Edits to a nanobody modelled against a bacterial DUF1540 domain-containing protein

The target is a bacterial DUF1540 domain-containing protein: MNDMPPVIRCDATTCFFNRNNNCHAPAINVGGPHPECDTFTTESRHIGRREGSMVGACHVRDCRWNKDLLCSAQGIHVSPHSNHADCTTFEKV

The starting binder is a nanobody, numbered sequentially along its chain: QVQLQESGGGLVQAGGSLRLSCAVSGITFSLYNMYWYRQAPGKQRELVAIIFSYGFTIYADSAKGRFTISRDNTKNTVYLQMDNLKPEDTAVYYCNANRRGNNYWGQGTQVTVSS

Backbone model:
């Protein structure tokens, strides 16, 4: 799959871009070494575009799905973890 | 130590323009999403514009068509070009840097638009 995969679901409902468990940022990056969403923010206003979001780049190099800093999964789930949000589709190689 | 320093505010007549700058130090600027907010006296802070680390932008309805957010990663600076200013744009303007839920705020710069 050569296109950016969708963010299928985001359970980080405190995120600025979250609406009804969907991400509405234009895209997210997933930063490393831990699979954190770099776009997560906890401001109180929920704003974004109408479309769902996609994964732009992923810097988690030890993820099974990482191919040259791009995600090859068919889609990802994001869930809250402590004070941030993580890609839970991550699988360590 | 992280620092965000806004500048470029001031007094301007309605219909005029201002360019705000926010110089950032103490973070890897290119990885951060940058925000402009504003707050008028007695009102809640409101979003004006976002520029993502990867270059996409989002504007609040009140800013669309009049304001342009941009960034220069070589100067660690985010800008807000404000054109066709109206008295209702009078506020303290704040820049904000966010990544992974970590927020940093500037001290704000006053913009006053006279009729």
């Amino acid at each position: 799959m050569n296109d950016m995969p969708p963010v299928i679901r985001c359970d980080a409902t405190t995120c600025f871009f979250n609406r009804n468990n969907n991400c509405h940022a234009p895209a997210i990056n997933v930063g490393g070494p831990h699979p954190e969403c770099d776009t997560f923010t906890t401001e109180s206003r929920h704003i974004g575009r109408r479309e769902g979001s996609m994964v732009g780049a992923c810097h988690v190099r030890d993820c099974r799905w990482n191919k040259d800093l791009l995600c090859s999964a068919q889609g990802i789930h994001v869930s809250p973890h402590s004070n941030h949000a993580d890609c839970t589709t991550f699988e360590k190689v | 130590q992280v620092q965000l320093q806004e500048s470029g505010g001031g007094l301007v007549q309605a219909g005029g323009s201002l360019r705000l700058s926010c110089a950032v130090s103490g973070i890897t600027f290119s990885l951060y999403n940058m925000y402009w907010y504003r707050q008028a006296p007695g009102k809640q802070r409101e979003l004006v514009a976002i520029i993502f680390s990867y270059g996409f932008t989002i504007y609040a309805d009140s800013a669309k068509g009049r304001f342009t957010i941009s960034r220069d990663n070589t100067k660690n600076t985010v800008y807000l070009q404000m054109d066709n200013l109206k008295p209702e744009d009078t506020a303290v303007y704040y820049c904000n840097a966010n990544r992974r839920g970590n927020n940093y705020w500037g001290q704000g710069t006053q913009v006053t638009v006279s009729s």

Structures and outcomes alike are computed rather than measured, with each effect inferred by comparing predicted interfaces.

The first candidate carries p.Arg99His in the binder's CDR3, and computed binding is essentially unchanged. The model cannot place the starting design on the target with confidence, so Arg99 has no dependable contacts to compare. His99 rests against target Asp38, but this brings no clear gain, and the starting design remains the incumbent.

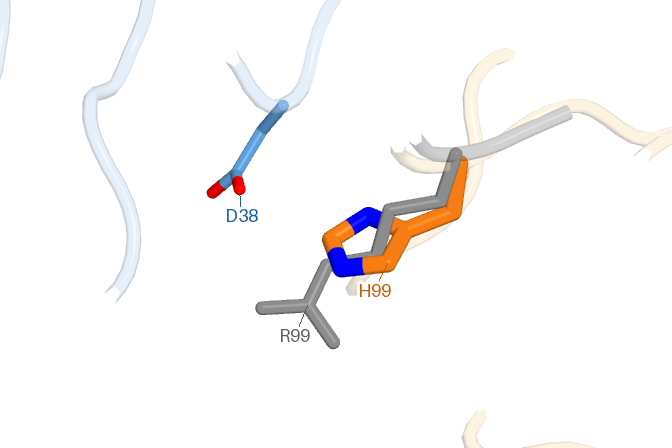
The p.Arg99His edit beside target Asp38, with the old side chain in gray, the new one in orange and target residues in blue. Dashes in these pictures mark polar contacts in a single prediction; the text goes by what most predictions agree on, which may be fewer bonds.

Combining p.Phe52Arg in CDR2 with p.Asn103Arg in CDR3 is disfavored by the calculation. Both edits introduce long, positively charged side chains, one in place of an aromatic ring. Neither this candidate nor the incumbent docks reliably, so contacts cannot explain the decline or assign it to either edit. Both are discarded.

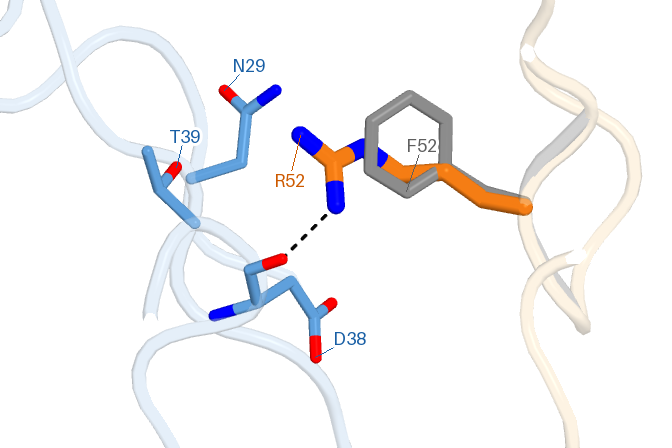
The p.Phe52Arg edit near target Asn29, Asp38 and Thr39, with the old binder laid onto the new pose.

A candidate pairing p.Arg99His with p.Asn103Lys is predicted to bind more tightly. His99 again lies against target Asp38, while Lys103 forms a hydrogen bond to the backbone of target Thr42. Since the histidine alone made little difference, the gain probably comes from the lysine, at least when His99 is present. Its long, flexible side chain may reach a backbone carbonyl that asparagine cannot. This candidate becomes the incumbent.

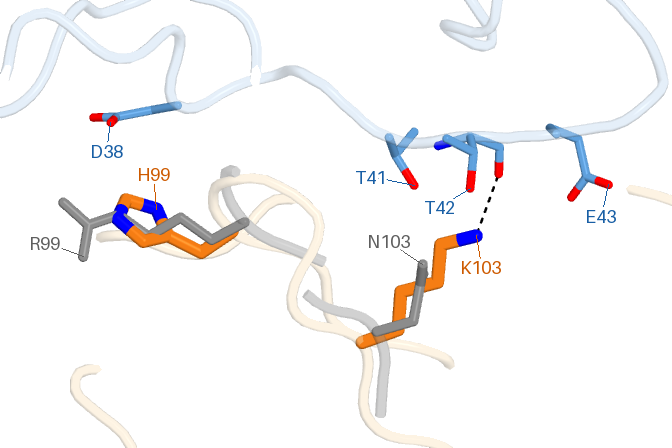
The p.Arg99His and p.Asn103Lys edits with target Asp38, Thr41, Thr42 and Glu43.

With p.Ile58Thr in CDR2, computed binding goes down. In the incumbent, Ile58 sits against target Pro26, Ile47 and Gly48, a largely nonpolar patch. With threonine, the binder's placement becomes uncertain. The smaller, more polar side chain probably covers this patch less well, and isoleucine is retained.

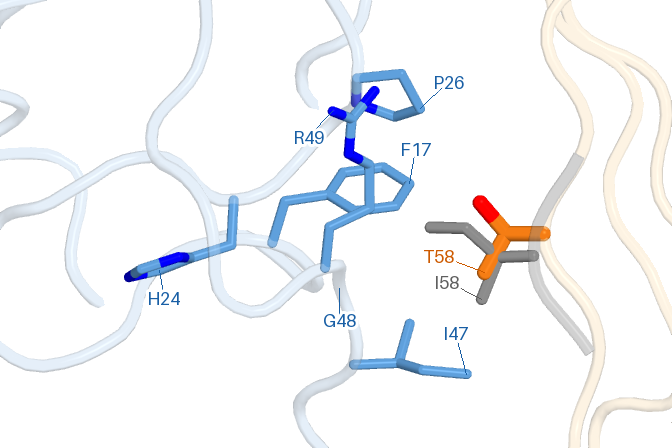
The p.Ile58Thr edit with target residues including Pro26, Ile47 and Gly48.

Together, p.His99Asn and p.Gly101Asp in CDR3 are predicted to be severely damaging. The incumbent's His99 contacts target Asp38, and its Gly101 makes a backbone-to-backbone hydrogen bond with target Phe40. The candidate has no reliable binding position. Removing the histidine ring or restricting the flexible glycine backbone could each disturb the loop, and this comparison cannot separate the two. The pair is dropped.

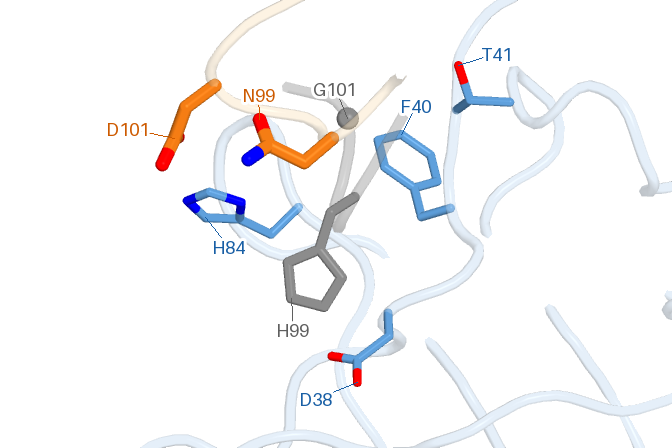
The p.His99Asn and p.Gly101Asp edits near target Asp38, Phe40 and Thr41, with the candidate laid onto the earlier pose.

The calculation strongly disfavors p.Phe52Ala combined with p.Gly101Ile. The binder's Phe52 ring nestles among target Phe17, Ala25, Pro26 and Thr39, a space that alanine is too small to fill. Isoleucine meanwhile puts a branched side chain where Gly101 bonds to the backbone of target Phe40. Either change could explain why the model no longer settles on a complex, and neither is kept.

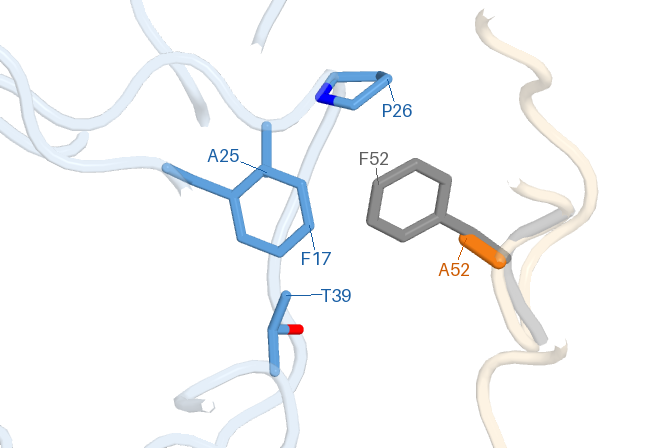
The p.Phe52Ala edit near target Phe17, Ala25, Pro26 and Thr39, with the candidate laid onto the earlier pose.

The CDR2 edit p.Thr57Arg is predicted to be harmless, with no clear benefit. Neither threonine nor arginine makes a consistent contact with the target, which probably explains why so large a change in size and charge matters so little. The incumbent stands.

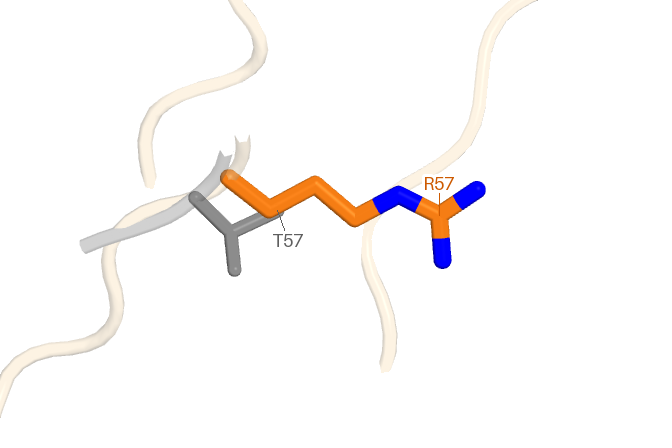
The p.Thr57Arg edit, with no target residue close enough to be drawn.

Computed binding goes up with p.Asn33Asp in CDR1. Asn33 only grazes target Thr39, and Asp33 makes similarly light contact with target Asp38 and Thr39. These contacts do not explain the gain, particularly as the edit brings like charges near each other. Asp33 is carried forward.

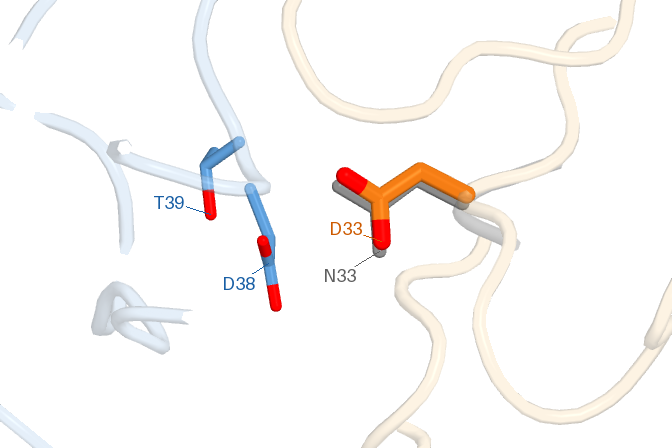
The p.Asn33Asp edit beside target Asp38 and Thr39.

A candidate with p.Phe56Leu in CDR2 is predicted to bind much more weakly. The binder's Phe56 lies against target Pro26, and with leucine the docking becomes unreliable. Aromatic faces pair well with proline rings, so the loss suggests that this site needs the size or flatness of the ring as well as its nonpolar character. Phe56 stays.

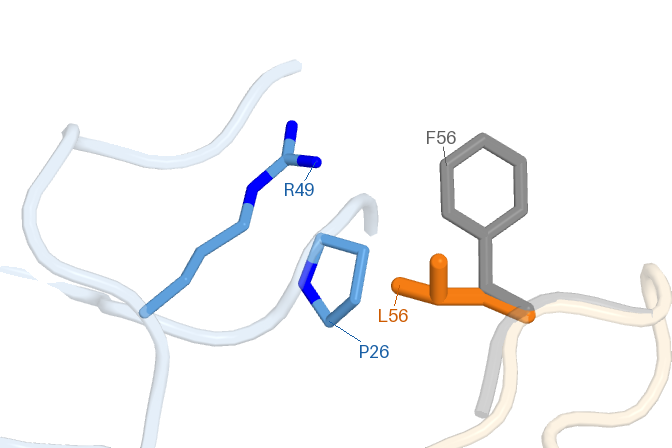
The p.Phe56Leu edit near target Pro26 and Arg49, with the candidate laid onto the earlier pose.

The edit p.Ile58Tyr is favored by the calculation. In the current incumbent, Ile58 touches target Pro26 and Ile47, whereas Tyr58 lies against target Ile47 and Gly48. Considered alongside the threonine result, this suggests that the position benefits from a broad nonpolar surface, which the tyrosine ring can lay along this target loop. Tyr58 joins the incumbent.

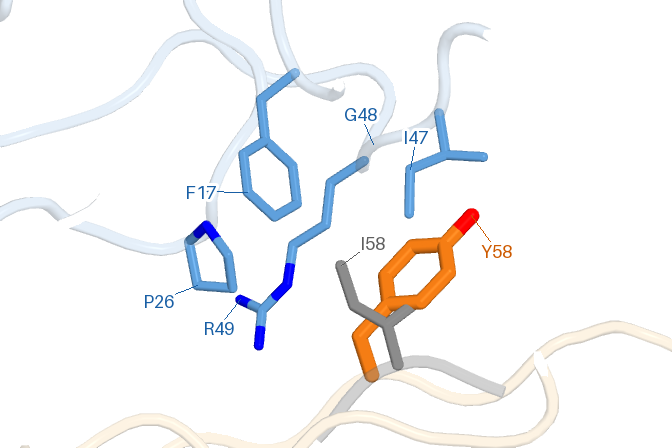
The p.Ile58Tyr edit with target residues including Pro26, Ile47, Gly48 and Arg49.

Also in CDR2, p.Tyr54Gln is predicted to be advantageous. Tyr54 hydrogen bonds to the backbone of target Ala27 and leans on target Ala27 and Ile28. Gln54 instead lies against target Asn29 and hydrogen bonds to it, a natural pairing because amides both donate and accept such bonds. Elsewhere, the binder's Phe56 gains contact with target Ala27, while its Tyr35 and Tyr58 lose contact with target Phe16 and Gly48, respectively. The gain may therefore reflect a small resettling of the interface as well as the new bond. The edit is kept.

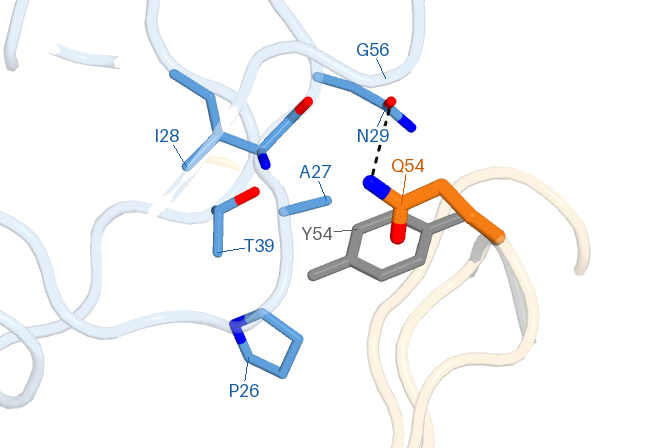
The p.Tyr54Gln edit with target residues including Ala27, Ile28 and Asn29.

Introduced alone, p.Gly101Asp is predicted to be helpful. Asp101 preserves the backbone hydrogen bond that glycine made with target Phe40. It also fits against target Phe40, Thr41 and Thr42, and hydrogen bonds to both the backbone and side chain of that last threonine. A short carboxylate is well suited to accepting bonds from a backbone amide and a hydroxyl. The earlier loss with this edit may thus have come from p.His99Asn, although the rest of the binder has also changed since then. This candidate becomes the incumbent.

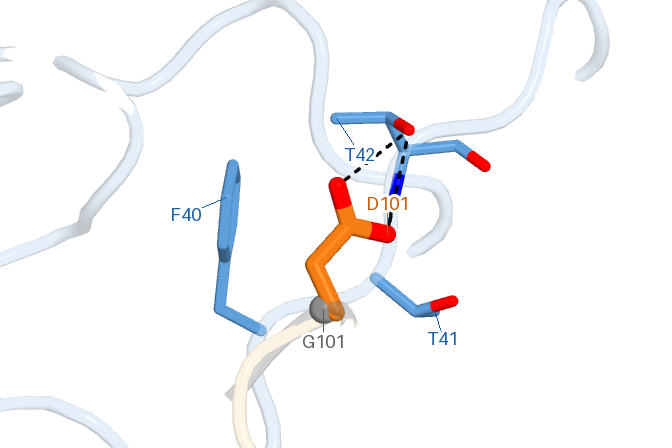
The p.Gly101Asp edit with target Phe40, Thr41 and Thr42.

Computed binding goes down sharply when p.Arg100Tyr is combined with p.Asp101Ser. The binder's Arg100 forms salt bridges with target Glu36 and Asp38, contacts target Gly31, and hydrogen bonds to the backbones of target Gly32 and Asp38. Tyrosine cannot supply that positive charge, and serine lacks the carboxylate that suits target Thr42. The candidate cannot be placed with confidence, and the share due to each edit is unknown. Both are rejected.

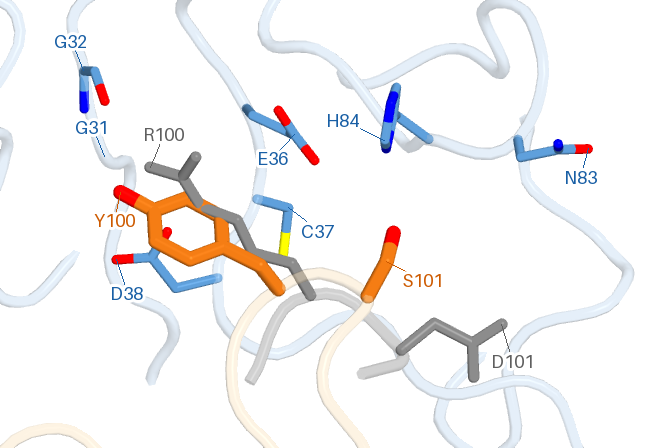
The p.Arg100Tyr and p.Asp101Ser edits near target Gly31, Gly32, Glu36 and Asp38, with the candidate laid onto the earlier pose.

The pair p.Gln54Tyr and p.Thr57Met is predicted to be tolerated, with binding about the same. Tyr54 gives up the glutamine's hydrogen bond to target Asn29, regains its bond to the backbone of target Ala27, and touches target Ala27, Ile28 and Asn29. Thr57 only brushes target Pro26, and Met57 finds no lasting partner. The binder's Lys103 gains packing with target Thr41, but its Phe52 loses target Ala25, and its Ser53 and His99 lose hydrogen bonds to target Asn29 and Asp38, respectively. These changes appear to balance, suggesting that glutamine's advantage depends on context. The incumbent is unchanged.

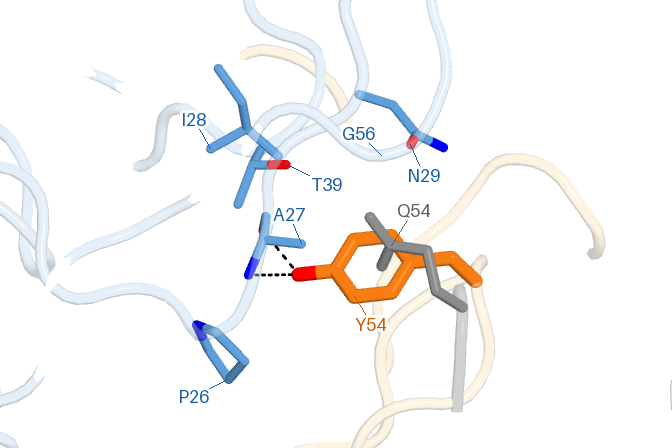
The p.Gln54Tyr edit with target residues including Ala27, Ile28 and Asn29.

The reversion p.Lys103Asn is predicted to be very harmful. In the incumbent, Lys103 hydrogen bonds to target Thr41 and to the backbone of target Thr42. Asn103 makes neither bond and merely rests against target Glu43. This single edit supports the earlier inference that lysine's reach, and perhaps its charge, matters here. Lys103 is retained.

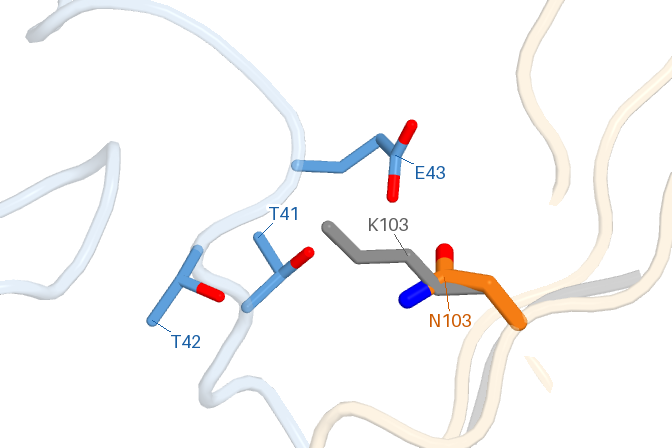
The p.Lys103Asn edit with target Thr41, Thr42 and Glu43.

A candidate carrying p.Gln54Asp and p.Arg100Ile is predicted to bind far more weakly. The binder adopts a different pose, losing the bond from Gln54 to target Asn29 and the salt bridges from Arg100 to target Glu36 and Asp38. Asp54 instead forms a salt bridge with target Arg9, and Ile100 only skims target His81 and Thr88. Both candidates lacking Arg100 fare badly, which suggests an anchoring role, but each also carries another edit. Neither edit is kept.

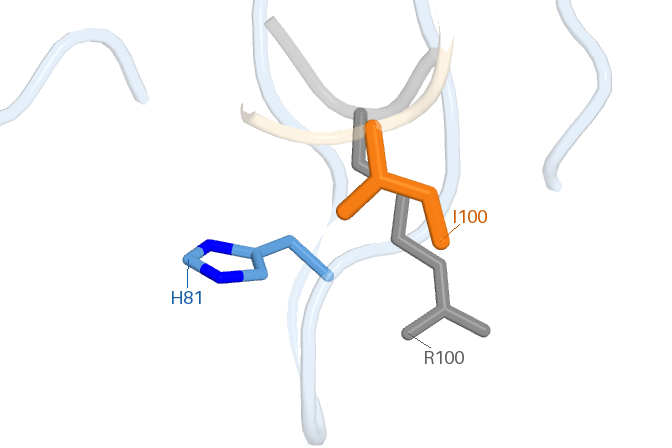
The p.Arg100Ile edit near target His81, with the old binder laid onto the new pose.

The best design overall carries p.Asn33Asp, p.Tyr54Gln, p.Ile58Tyr, p.Arg99His, p.Gly101Asp and p.Asn103Lys. It is predicted to bind far more tightly than the starting design, and its interface is modelled with confidence.

Its sequence is: QVQLQESGGGLVQAGGSLRLSCAVSGITFSLYDMYWYRQAPGKQRELVAIIFSQGFTYYADSAKGRFTISRDNTKNTVYLQMDNLKPEDTAVYYCNANHRDNKYWGQGTQVTVSS

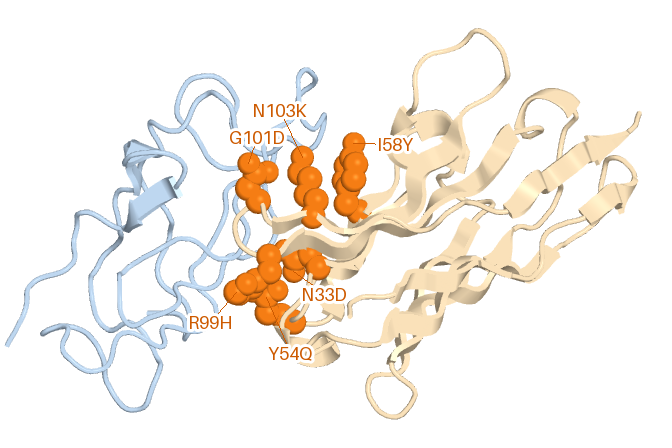
The whole final complex, with the target in pale blue, the binder in pale orange and the side chains that differ from the start as orange spheres.

Against this target, the predictions favor a binder with aromatic packing from CDR2 and polar bonding from CDR3. In CDR2, Phe52 covers target Phe17, Ala25, Pro26 and Thr39, Phe56 covers target Met4, Pro26 and Ala27, and Tyr58 meets target Ile47 and Arg49. Ser53 and Gln54 hydrogen bond to target Asn29, although tyrosine can also serve at binder position 54. Position 57 appears permissive, and Asp33 in CDR1 is favored for reasons the contacts leave open. The framework contributes a salt bridge from binder Arg45 to target Glu43 and nonpolar contact from binder Leu47 to target Phe16, neither tested by an edit.

In CDR3, the predictions favor positive Arg100 facing target Glu36 and Asp38, with His99 bonding to the same aspartate. Binder Asn98, the short acidic Asp101 and the long basic Lys103 supply hydrogen bonds along target Phe40 to Thr42. The clearest changes to avoid are leucine at binder position 56, threonine at 58 and asparagine at 103. Replacing the binder's Phe52, His99 or Arg100 also looks risky, though that evidence comes only from combined edits.